# Side-chain swaps in an antibody Fv against a DRBM domain-containing protein

The starting design was an antibody Fv modelled against a DRBM domain-containing protein from Pseudomonadota. Its light chain lay across a target strand and the neighbouring helices, with heavy CDR-H3 alongside. All structures were predicted, and all effects on binding were computed from them rather than measured.

Target sequence: MKKADPVLNYEEFPHLCYDVVKIEKAELPSGGSNGTCYRYVVANSVSSVTGYRQGTKREVTQYCAALIVDLNLRTIPKKKV

Starting design: VH: QVQLQQWGAGLLKPSETLSLTCAVYGGSLSGYYWSWIRQPPGKGLEWIGEIDHSGSTNYNPSLKSRVTMSVDTSKNQFSLKVSSVTAADTAVYFCARALGPGLELDVWGKGTTVTVSS VL: QSVLTQPPSASGTPGQRVSISCSGSSSNIGIVSVWWYQQLPGTAPKLLIFKNNFRPSGVPDRFSGSKSGTSASLAISGLRSEDEADYYCAARDVDLGMNVFGTGTKVTVL

Co-folded model of the target and the binder:
């Protein structure tokens, strides 16, 4: 079943829009690693989110792309209809 | 309206340190990112780095070993230093405001021409 | 060090449409938004397009942007003599952790 994406008000609230800042190879903060790990940063003007994710570069990149969609949905006001 | 005024020494000898300052009028440093961009004569734009309102920096990796940026909240200013300059650092240097990292550079200074003599 | 490639020039007569390509990669345009800047001769760049296709207040609607895959495009419809300038695309490169600009395109109005 297909759902429509909400229309976010980027024009009035560009400062709230998250985007991916960096993805770099890293080790987990706990010191354990069962494979390749990346540290990612996503941010807008007022906030940043840093995290660690195991996976290939492609997998972590896809995760970050999905993360900013979710953050923007929760942060940027929707346009009125 | 927010305006950026920039200044610094325009003529340097090789190995000297470039030092530029940008003052913010009509607004505050907080809530934005502050960037330096340069443009060699007849060439394109090169991003140097950015600093947020808390002083946290992110630099172009190819310049990182020579670049230092800082903020002075009491003067509402931010600054750029580039050490060990060569002729390759000759350019027009711009300060600019961004709404966040990797976001719109919506206010620009007028530029400062820096020439490194041979 | 530009990782975004643009044609060095483009031209048109008044009233025509000019398009400028911007070719990037999966570490930049393929995953992040694209910005466009206009630089009139002797001046600082000015933000023209943000987030692929949005115009700041004061930018005419004859300027439009799009992206597909790892490439982006700026179109200028109804070309006017005041549009003669250099145009730069820009994006974050997530591998480099920095903002990158395109190589620049000089638009000439014939």
């Amino acid at each position: 079943m297909k759902k429509a994406d909400p229309v976010l008000n980027y024009e009035e609230f560009p400062h709230l829009c998250y985007d991916v800042v960096k993805i770099e190879k890293a080790e987990l903060p706990s010191g354990g690693s069962n494979g390749t790990c990346y540290r990612y940063v996503v941010a807008n003007s007022v906030s940043s989110v840093t995290g660690y994710r195991q996976g290939t570069k492609r997998e972590v990149t896809q995760y970050c792309a999905a993360l900013i969609v979710d953050l923007n949905l929760r942060t940027i006001p929707k346009k009125k209809v | 309206q927010v305006q950026l005024q920039q200044w610094g020494a325009g003529l340097l000898k090789p190995s000297e340190t470039l030092s530029l300052t940008c003052a913010v009028y009509g607004g505050s440093l907080s809530g934005y990112y502050w960037s330096w961009i340069r443009q060699p004569p007849g060439k394109g734009l090169e991003w140097i780095g950015e600093i947020d309102h808390s002083g946290s920096t992110n630099y172009n990796p190819s310049l990182k070993s020579r670049v230092t940026m800082s903020v002075d909240t009491s003067k509402n200013q931010f600054s750029l230093k580039v050490s060990s300059v060569t002729a390759a650092d000759t350019a027009v240097y711009f300060c600019a405001r961004a709404l966040g990292p990797g976001l719109e550079l919506d206010v620009w200074g007028k530029g400062t021409t820096v020439t490194v003599s041979s | 060090q530009s990782v975004l490639t643009q044609p060095p020039s483009a031209s048109g007569t008044p009233g025509q449409r000019v398009s400028i390509s911007c070719s990037g990669s999966s570490s930049n345009i393929g995953i992040v938004s694209v910005w466009w800047y206009q630089q009139l001769p002797g001046t600082a760049p000015k933000l023209l397009i943000f987030k692929n296709n949005f115009r700041p207040s004061g930018v005419p609607d004859r300027f439009s942007g799009s992206k597909s895959g790892t490439s982006a495009s700026l179109a200028i419809s109804g070309l006017r003599s005041e549009d003669e300038a250099d145009y730069y695309c820009a994006a974050r490169d997530v591998d480099l952790g920095m903002n990158v600009f395109g190589t620049g395109t000089k638009v000439t109005v014939l």

Residues are numbered sequentially along each chain. Light Val32, Arg92 and Val94 lined the target strand running from Asp19 to Ile23, while light Lys51 and Asp95 formed salt bridges with target Asp19 and Lys57, respectively. On the helices, light Phe54 covered target Tyr10 and Glu11, and light Ile31 met target Thr61. Heavy Leu99 rested on target Pro14 and made a backbone hydrogen bond to Ser45, and heavy Pro101 touched target Val21 and Ala43.

## Light K51H

In CDR-L2, light Lys51 touched target Cys17 and paired with Asp19. As a result of K51H, predicted affinity was neither gained nor lost, and the starting design remained the running best. Histidine gave up the salt bridge but touched target Tyr10 as well as Cys17, perhaps an even exchange.

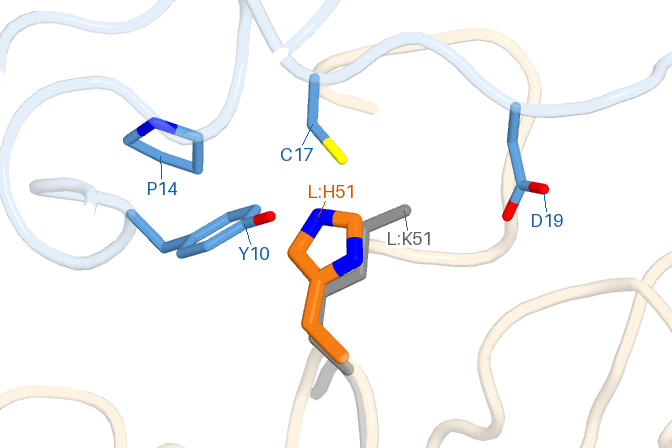
Light K51H near target Tyr10, Cys17 and Asp19, with the old side chain gray, the new one orange and target residues blue. Dashes in these pictures mark polar contacts in a single prediction; the text goes by what most predictions agree on, which may be fewer bonds.

## Heavy A98S / light F54E

Heavy Ala98 had no steady target contact, whereas light Phe54 lay against target Tyr10 and Glu11. The A98S/F54E variant, set against the running best, was a weaker predicted binder and was dropped. It could not be placed reliably. Glutamate may have been repelled by target Glu11, although neither swap was tested alone.

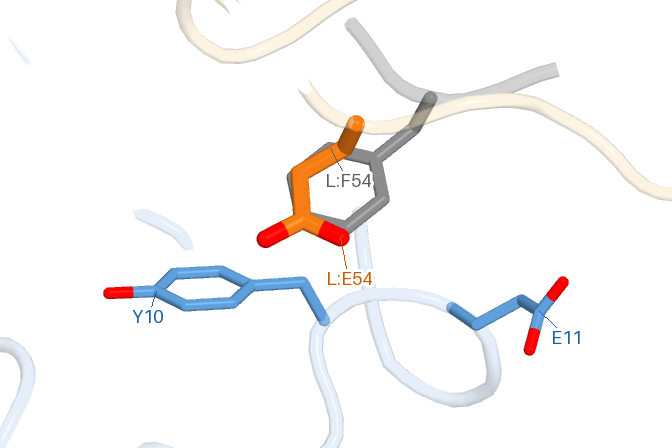
Light F54E beside target Tyr10 and Glu11.

## Light V94D

In CDR-L3, light Val94 touched target Val20 and shared a backbone hydrogen bond with Ile23. The binder bearing V94D was predicted to stick far worse than the running best and was discarded. No dependable complex emerged. Burying a carboxylate against valine probably cost too much in lost hydration.

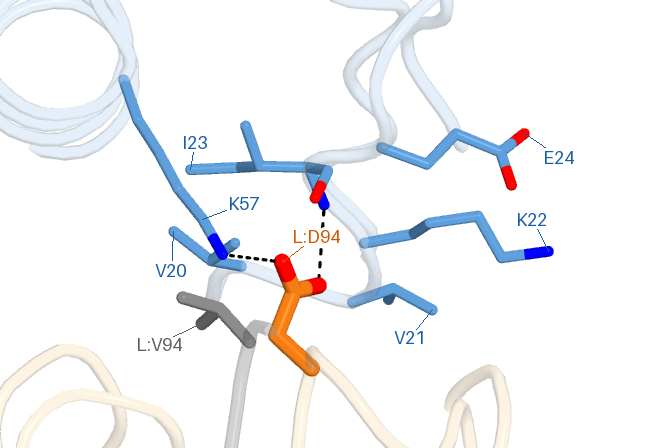
Light V94D with target Val20 through Glu24 and Lys57.

## Light V32A

In CDR-L1, light Val32 pressed against target Asp19. As a result of V32A, predicted affinity was gained, and the variant became the running best. Alanine only grazed target Asp19 and Val20, and heavy Pro101 lost its contact with target Val21. These contacts do not explain the gain, though a smaller side chain may have relieved crowding beside the aspartate.

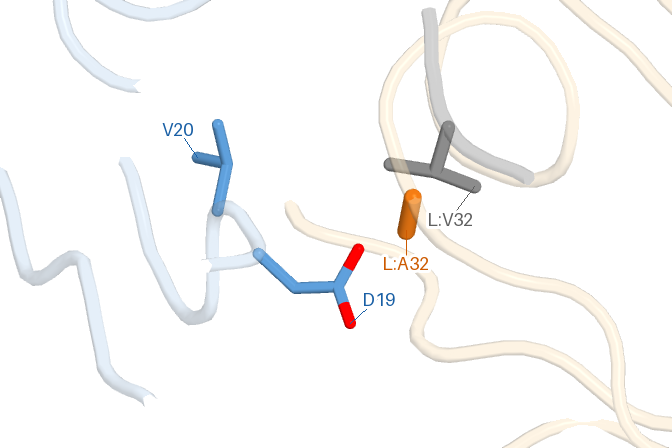
Light V32A beside target Asp19 and Val20.

## Light M98A

Light Met98, in CDR-L3, had no lasting contact with the target. The M98A variant was a weaker predicted binder than the running best and was not kept. Alanine likewise found no partner, and heavy Leu103 lost contact with target Asn44. Methionine may therefore have supported the binding loops from within the antibody.

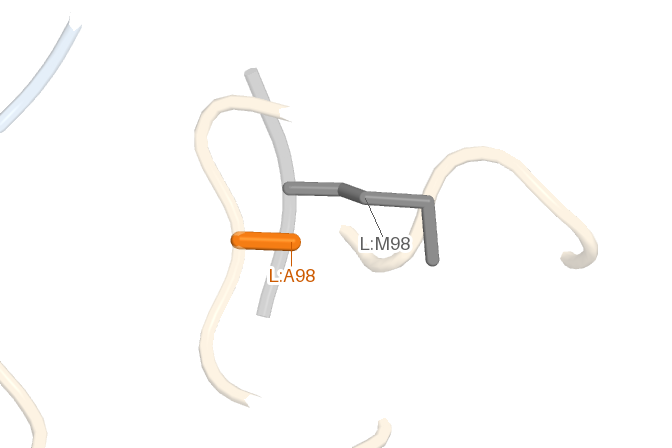
Light M98A, with no target residue close enough to be drawn.

## Light S33D

Light Ser33 hydrogen-bonded to target Asp19 through both backbone and side chain. The binder bearing S33D was expected to stick far worse than the running best and was set aside. Its placement was uncertain, but replacing a hydrogen-bond donor with a negative charge facing Asp19 probably caused repulsion.

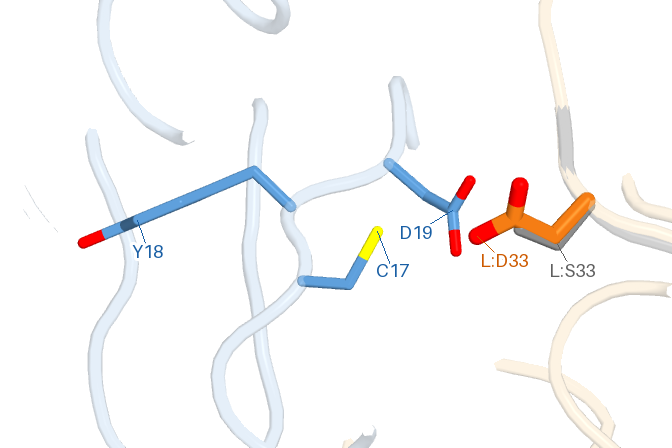
Light S33D laid onto the earlier design's pose, near target Cys17, Tyr18 and Asp19.

## Light F54Y/G97D

Light Phe54 covered target Tyr10, Glu11 and Pro14, and light Gly97 brushed target Lys22. As a result of F54Y/G97D, predicted affinity was lost, and the running best stood. Asp97 formed a salt bridge with target Lys22, but Tyr54 no longer touched Pro14. The lost packing may have outweighed the new charge pair.

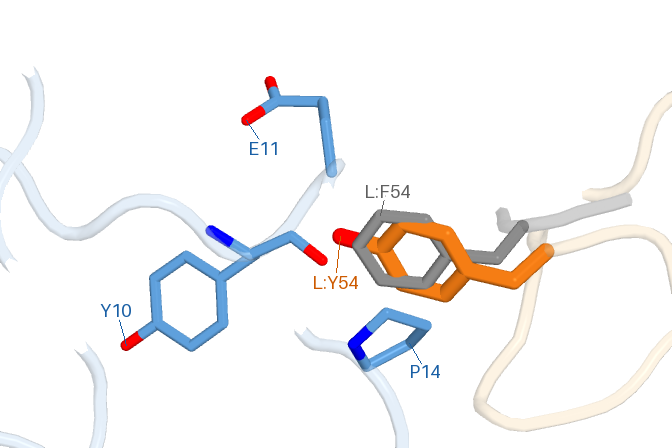
Light F54Y with target Tyr10, Glu11 and Pro14.

## Heavy E104W / light K51H/F54Y

Heavy Glu104 had no steady target partner. Light Lys51 engaged target Cys17 and Asp19, and light Phe54 covered target Tyr10, Glu11 and Pro14. The E104W/K51H/F54Y variant was a stronger predicted binder than the running best, and all three swaps were carried forward.

Trp104 settled against target Pro14 and Cys17. His51 traded the Asp19 salt bridge for packing and a hydrogen bond with target Tyr10, while Tyr54 retained Tyr10 and Glu11. Light Phe50 also reached target Tyr10, and heavy Pro101 regained target Val21. The added aromatic packing plausibly helped, but the gain belongs to the combination.

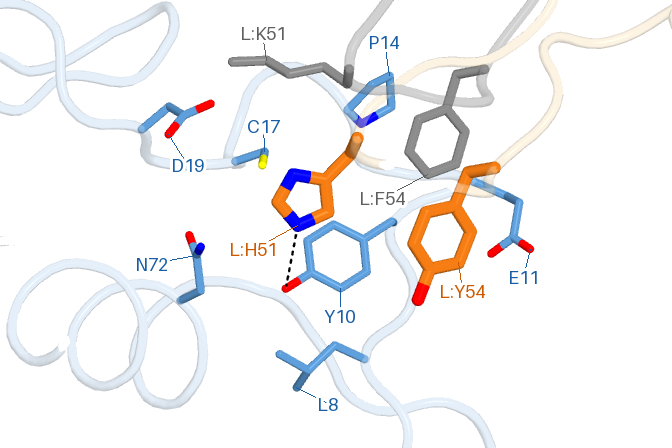
Light K51H/F54Y among target Tyr10, Glu11, Pro14, Cys17 and Asp19.

## Light S33D/Y54F/R55H

Light Ser33 bonded to target Asp19, light Tyr54 lay on target Tyr10 and Glu11, and light Arg55 skimmed Glu11. The binder bearing S33D/Y54F/R55H was predicted to stick far worse than the running best and was dropped. No reliable arrangement was found. The earlier result with S33D suggests that this swap alone could account for the loss.

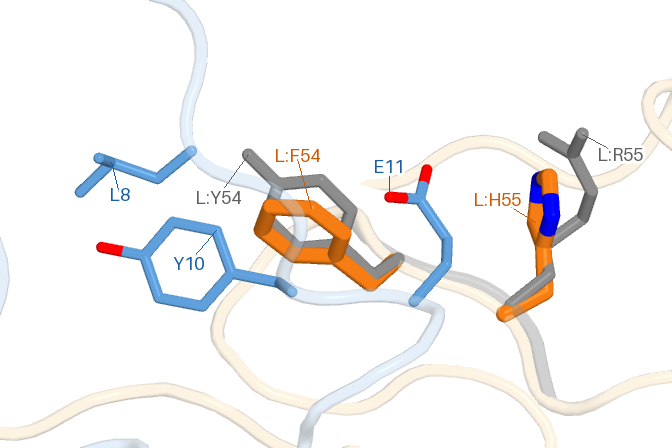
Light Y54F/R55H laid onto the earlier design's pose, near target Leu8, Tyr10 and Glu11.

## Heavy G100V / light Y54W

Heavy Gly100 just reached target Ser45, and light Tyr54 touched target Tyr10 and Glu11. As a result of G100V/Y54W, much predicted affinity was lost, and neither swap was kept. Val100 met target Asn44, which heavy Leu103 lost, and Trp54 retained only Tyr10. Light Val94 also lost target Val21 and Lys22, suggesting that the added bulk shifted the wider interface.

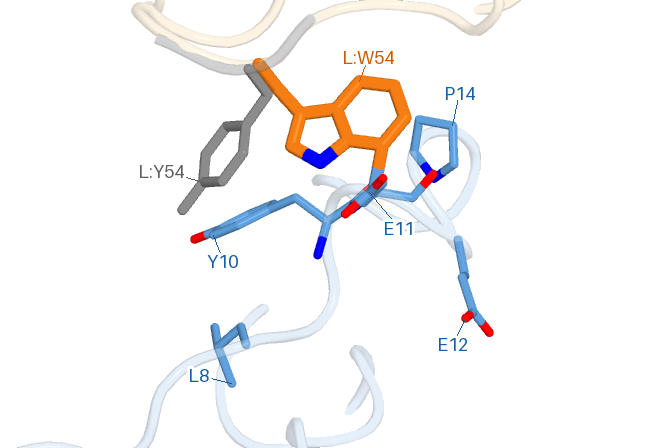
Light Y54W with target Tyr10, Glu11 and Pro14.

## Light G97D

Light Gly97 made only glancing contact with target Val21 and Lys22. The G97D variant was an equivalent predicted binder, so the running best was unchanged. Aspartate again paired with Lys22, but the attraction may only have repaid the cost of shedding water from both charges.

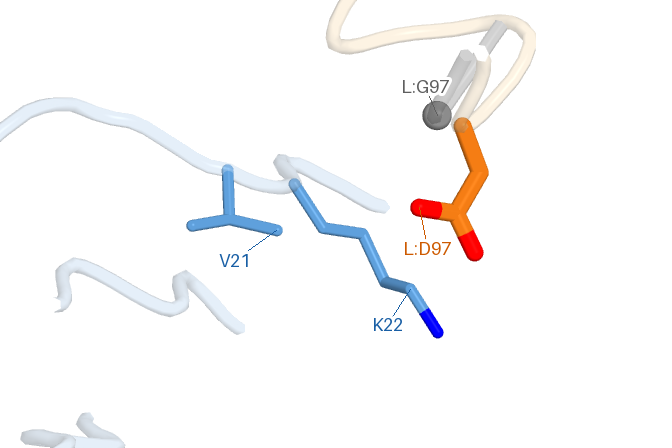
Light G97D beside target Val21 and Lys22.

## Light F50M/Y54F

Light Phe50, a framework residue, lay on target Tyr10 and Pro14, and light Tyr54 on Tyr10 and Glu11. The binder bearing F50M/Y54F was predicted to stick worse than the running best and was discarded. Phe54 preserved both contacts, but Met50 kept only Pro14. Heavy Trp104 exchanged target Cys17 for His15, and heavy Leu99 and Leu103 lost target Pro14 and Asn44, respectively. Removing the ring at position 50 seems the likelier cause, although it was not isolated.

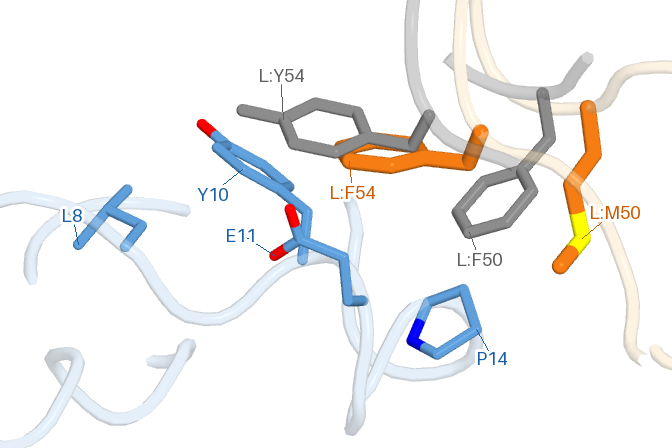
Light F50M/Y54F near target Tyr10, Glu11 and Pro14.

## Light S33Y

Light Ser33 still hydrogen-bonded to target Asp19. As a result of S33Y, predicted affinity fell, and serine was retained. Tyrosine kept the backbone bond, touched target Cys17, Asp19 and Ile68, and hydrogen-bonded to Asn72. These additions apparently did not make up for the serine hydroxyl's bond to Asp19.

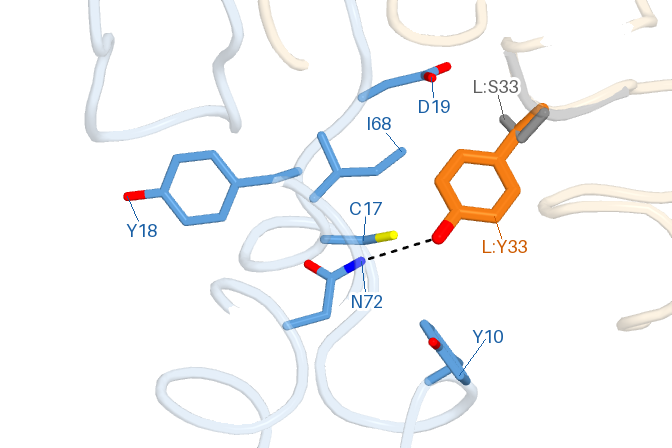
Light S33Y with target Cys17, Asp19, Ile68 and Asn72.

## Heavy A98S / light Y54L/R92F

Heavy Ala98 lacked steady target contact, and light Tyr54 covered target Tyr10 and Glu11. Light Arg92 leaned on target Val21 and hydrogen-bonded to its backbone. The A98S/Y54L/R92F variant was a far weaker predicted binder than the running best and was dropped. Its position remained unresolved. Phenylalanine cannot supply arginine's hydrogen bond, but the other swaps may also have contributed.

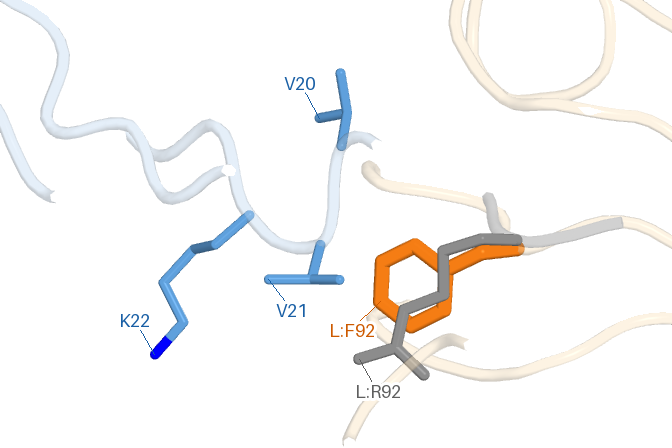
Light R92F beside target Val20, Val21 and Lys22.

## Heavy P101E / light Y54V

Heavy Pro101 touched target Val21 and Ala43, and light Tyr54 touched target Tyr10 and Glu11. The binder bearing P101E/Y54V was predicted to stick better than the running best and replaced it. Glu101 kept only Val21, while Val54 kept both partners. The contacts do not explain the gain, but they suggest that light position 54 did not require a ring.

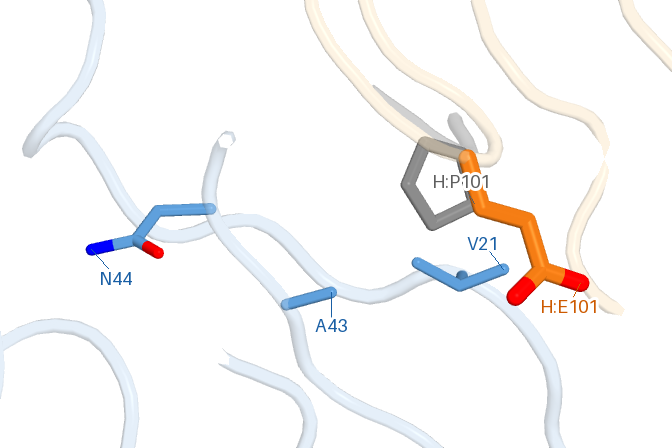
Heavy P101E near target Val21, Ala43 and Asn44.

## Light G97P

Light Gly97 still only grazed target Val21 and Lys22. As a result of G97P, predicted affinity was gained, and the swap joined the running best. Proline rested against Lys22. Since aspartate's salt bridge had brought no benefit, nonpolar contact or a stiffer CDR-L3 is a plausible explanation.

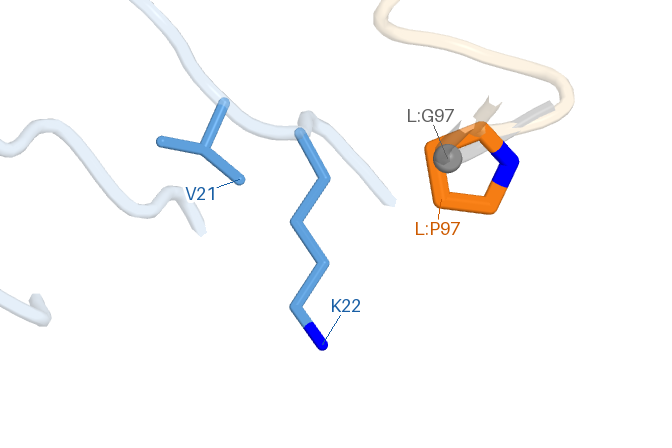
Light G97P beside target Val21 and Lys22.

## Heavy W104Y

Heavy Trp104 lay against target Pro14. The W104Y variant, set against the running best, was a far weaker predicted binder and was not kept. Tyrosine still touched Pro14, but heavy Glu101 and Leu103 lost target Val21 and Asn44, respectively, and the backbone bond to target Ser45 passed from heavy Leu99 to Gly100. The larger indole probably helped to hold CDR-H3 in position.

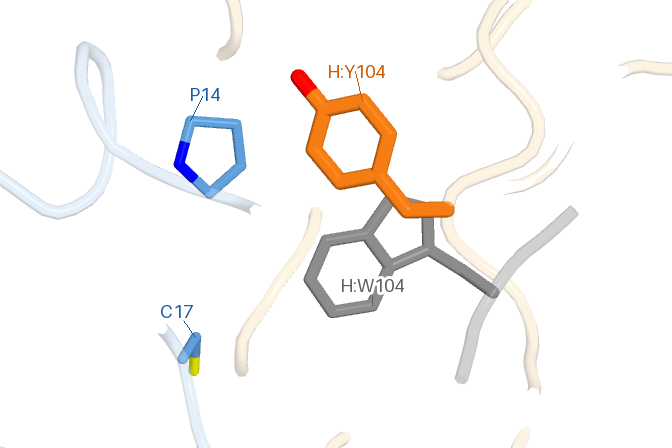
Heavy W104Y with target Pro14 and Cys17.

## Heavy P101E/E104W with light V32A/K51H/F54V/G97P

The best design overall carried these swaps. It was predicted to bind far better than the start, and its interface was modelled with confidence.

Final design: VH: QVQLQQWGAGLLKPSETLSLTCAVYGGSLSGYYWSWIRQPPGKGLEWIGEIDHSGSTNYNPSLKSRVTMSVDTSKNQFSLKVSSVTAADTAVYFCARALGEGLWLDVWGKGTTVTVSS VL: QSVLTQPPSASGTPGQRVSISCSGSSSNIGIASVWWYQQLPGTAPKLLIFHNNVRPSGVPDRFSGSKSGTSASLAISGLRSEDEADYYCAARDVDLPMNVFGTGTKVTVL

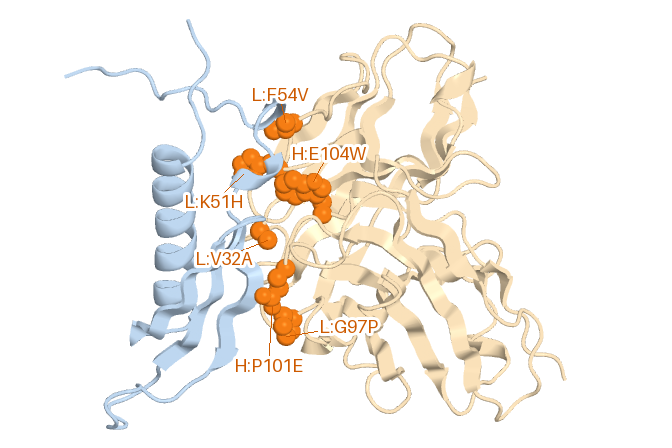
The whole final complex, with the target pale blue, the binder pale orange and side chains that differ from the start as orange spheres.

## What the target wants from a binder

Along the target strand, the predictions favor a small hydroxyl at light 33 for Asp19, arginine at light 92 for the Val21 backbone, and a nonpolar valine at light 94 spanning Val20 to Ile23. They prefer alanine at light 32 and proline at light 97, with light Met98 retained as likely support.

Around target Tyr10 and Pro14, they favor tryptophan at heavy 104 and, on evidence from combined swaps, rings at light 50 and 51. Valine sufficed at light 54 when introduced with heavy Glu101. Light Ile31 and Asp95 and heavy Leu99 and Leu103 completed the interface but were never varied.

The predictions argue against acidic residues at light 33 or 94, a bulky ring at light 33 and a smaller ring at heavy 104. More tentatively, they disfavor glutamate at light 54 and the joint enlargement of heavy 100 and light 54. An added salt bridge or a wider set of contacts did not by itself ensure stronger predicted binding.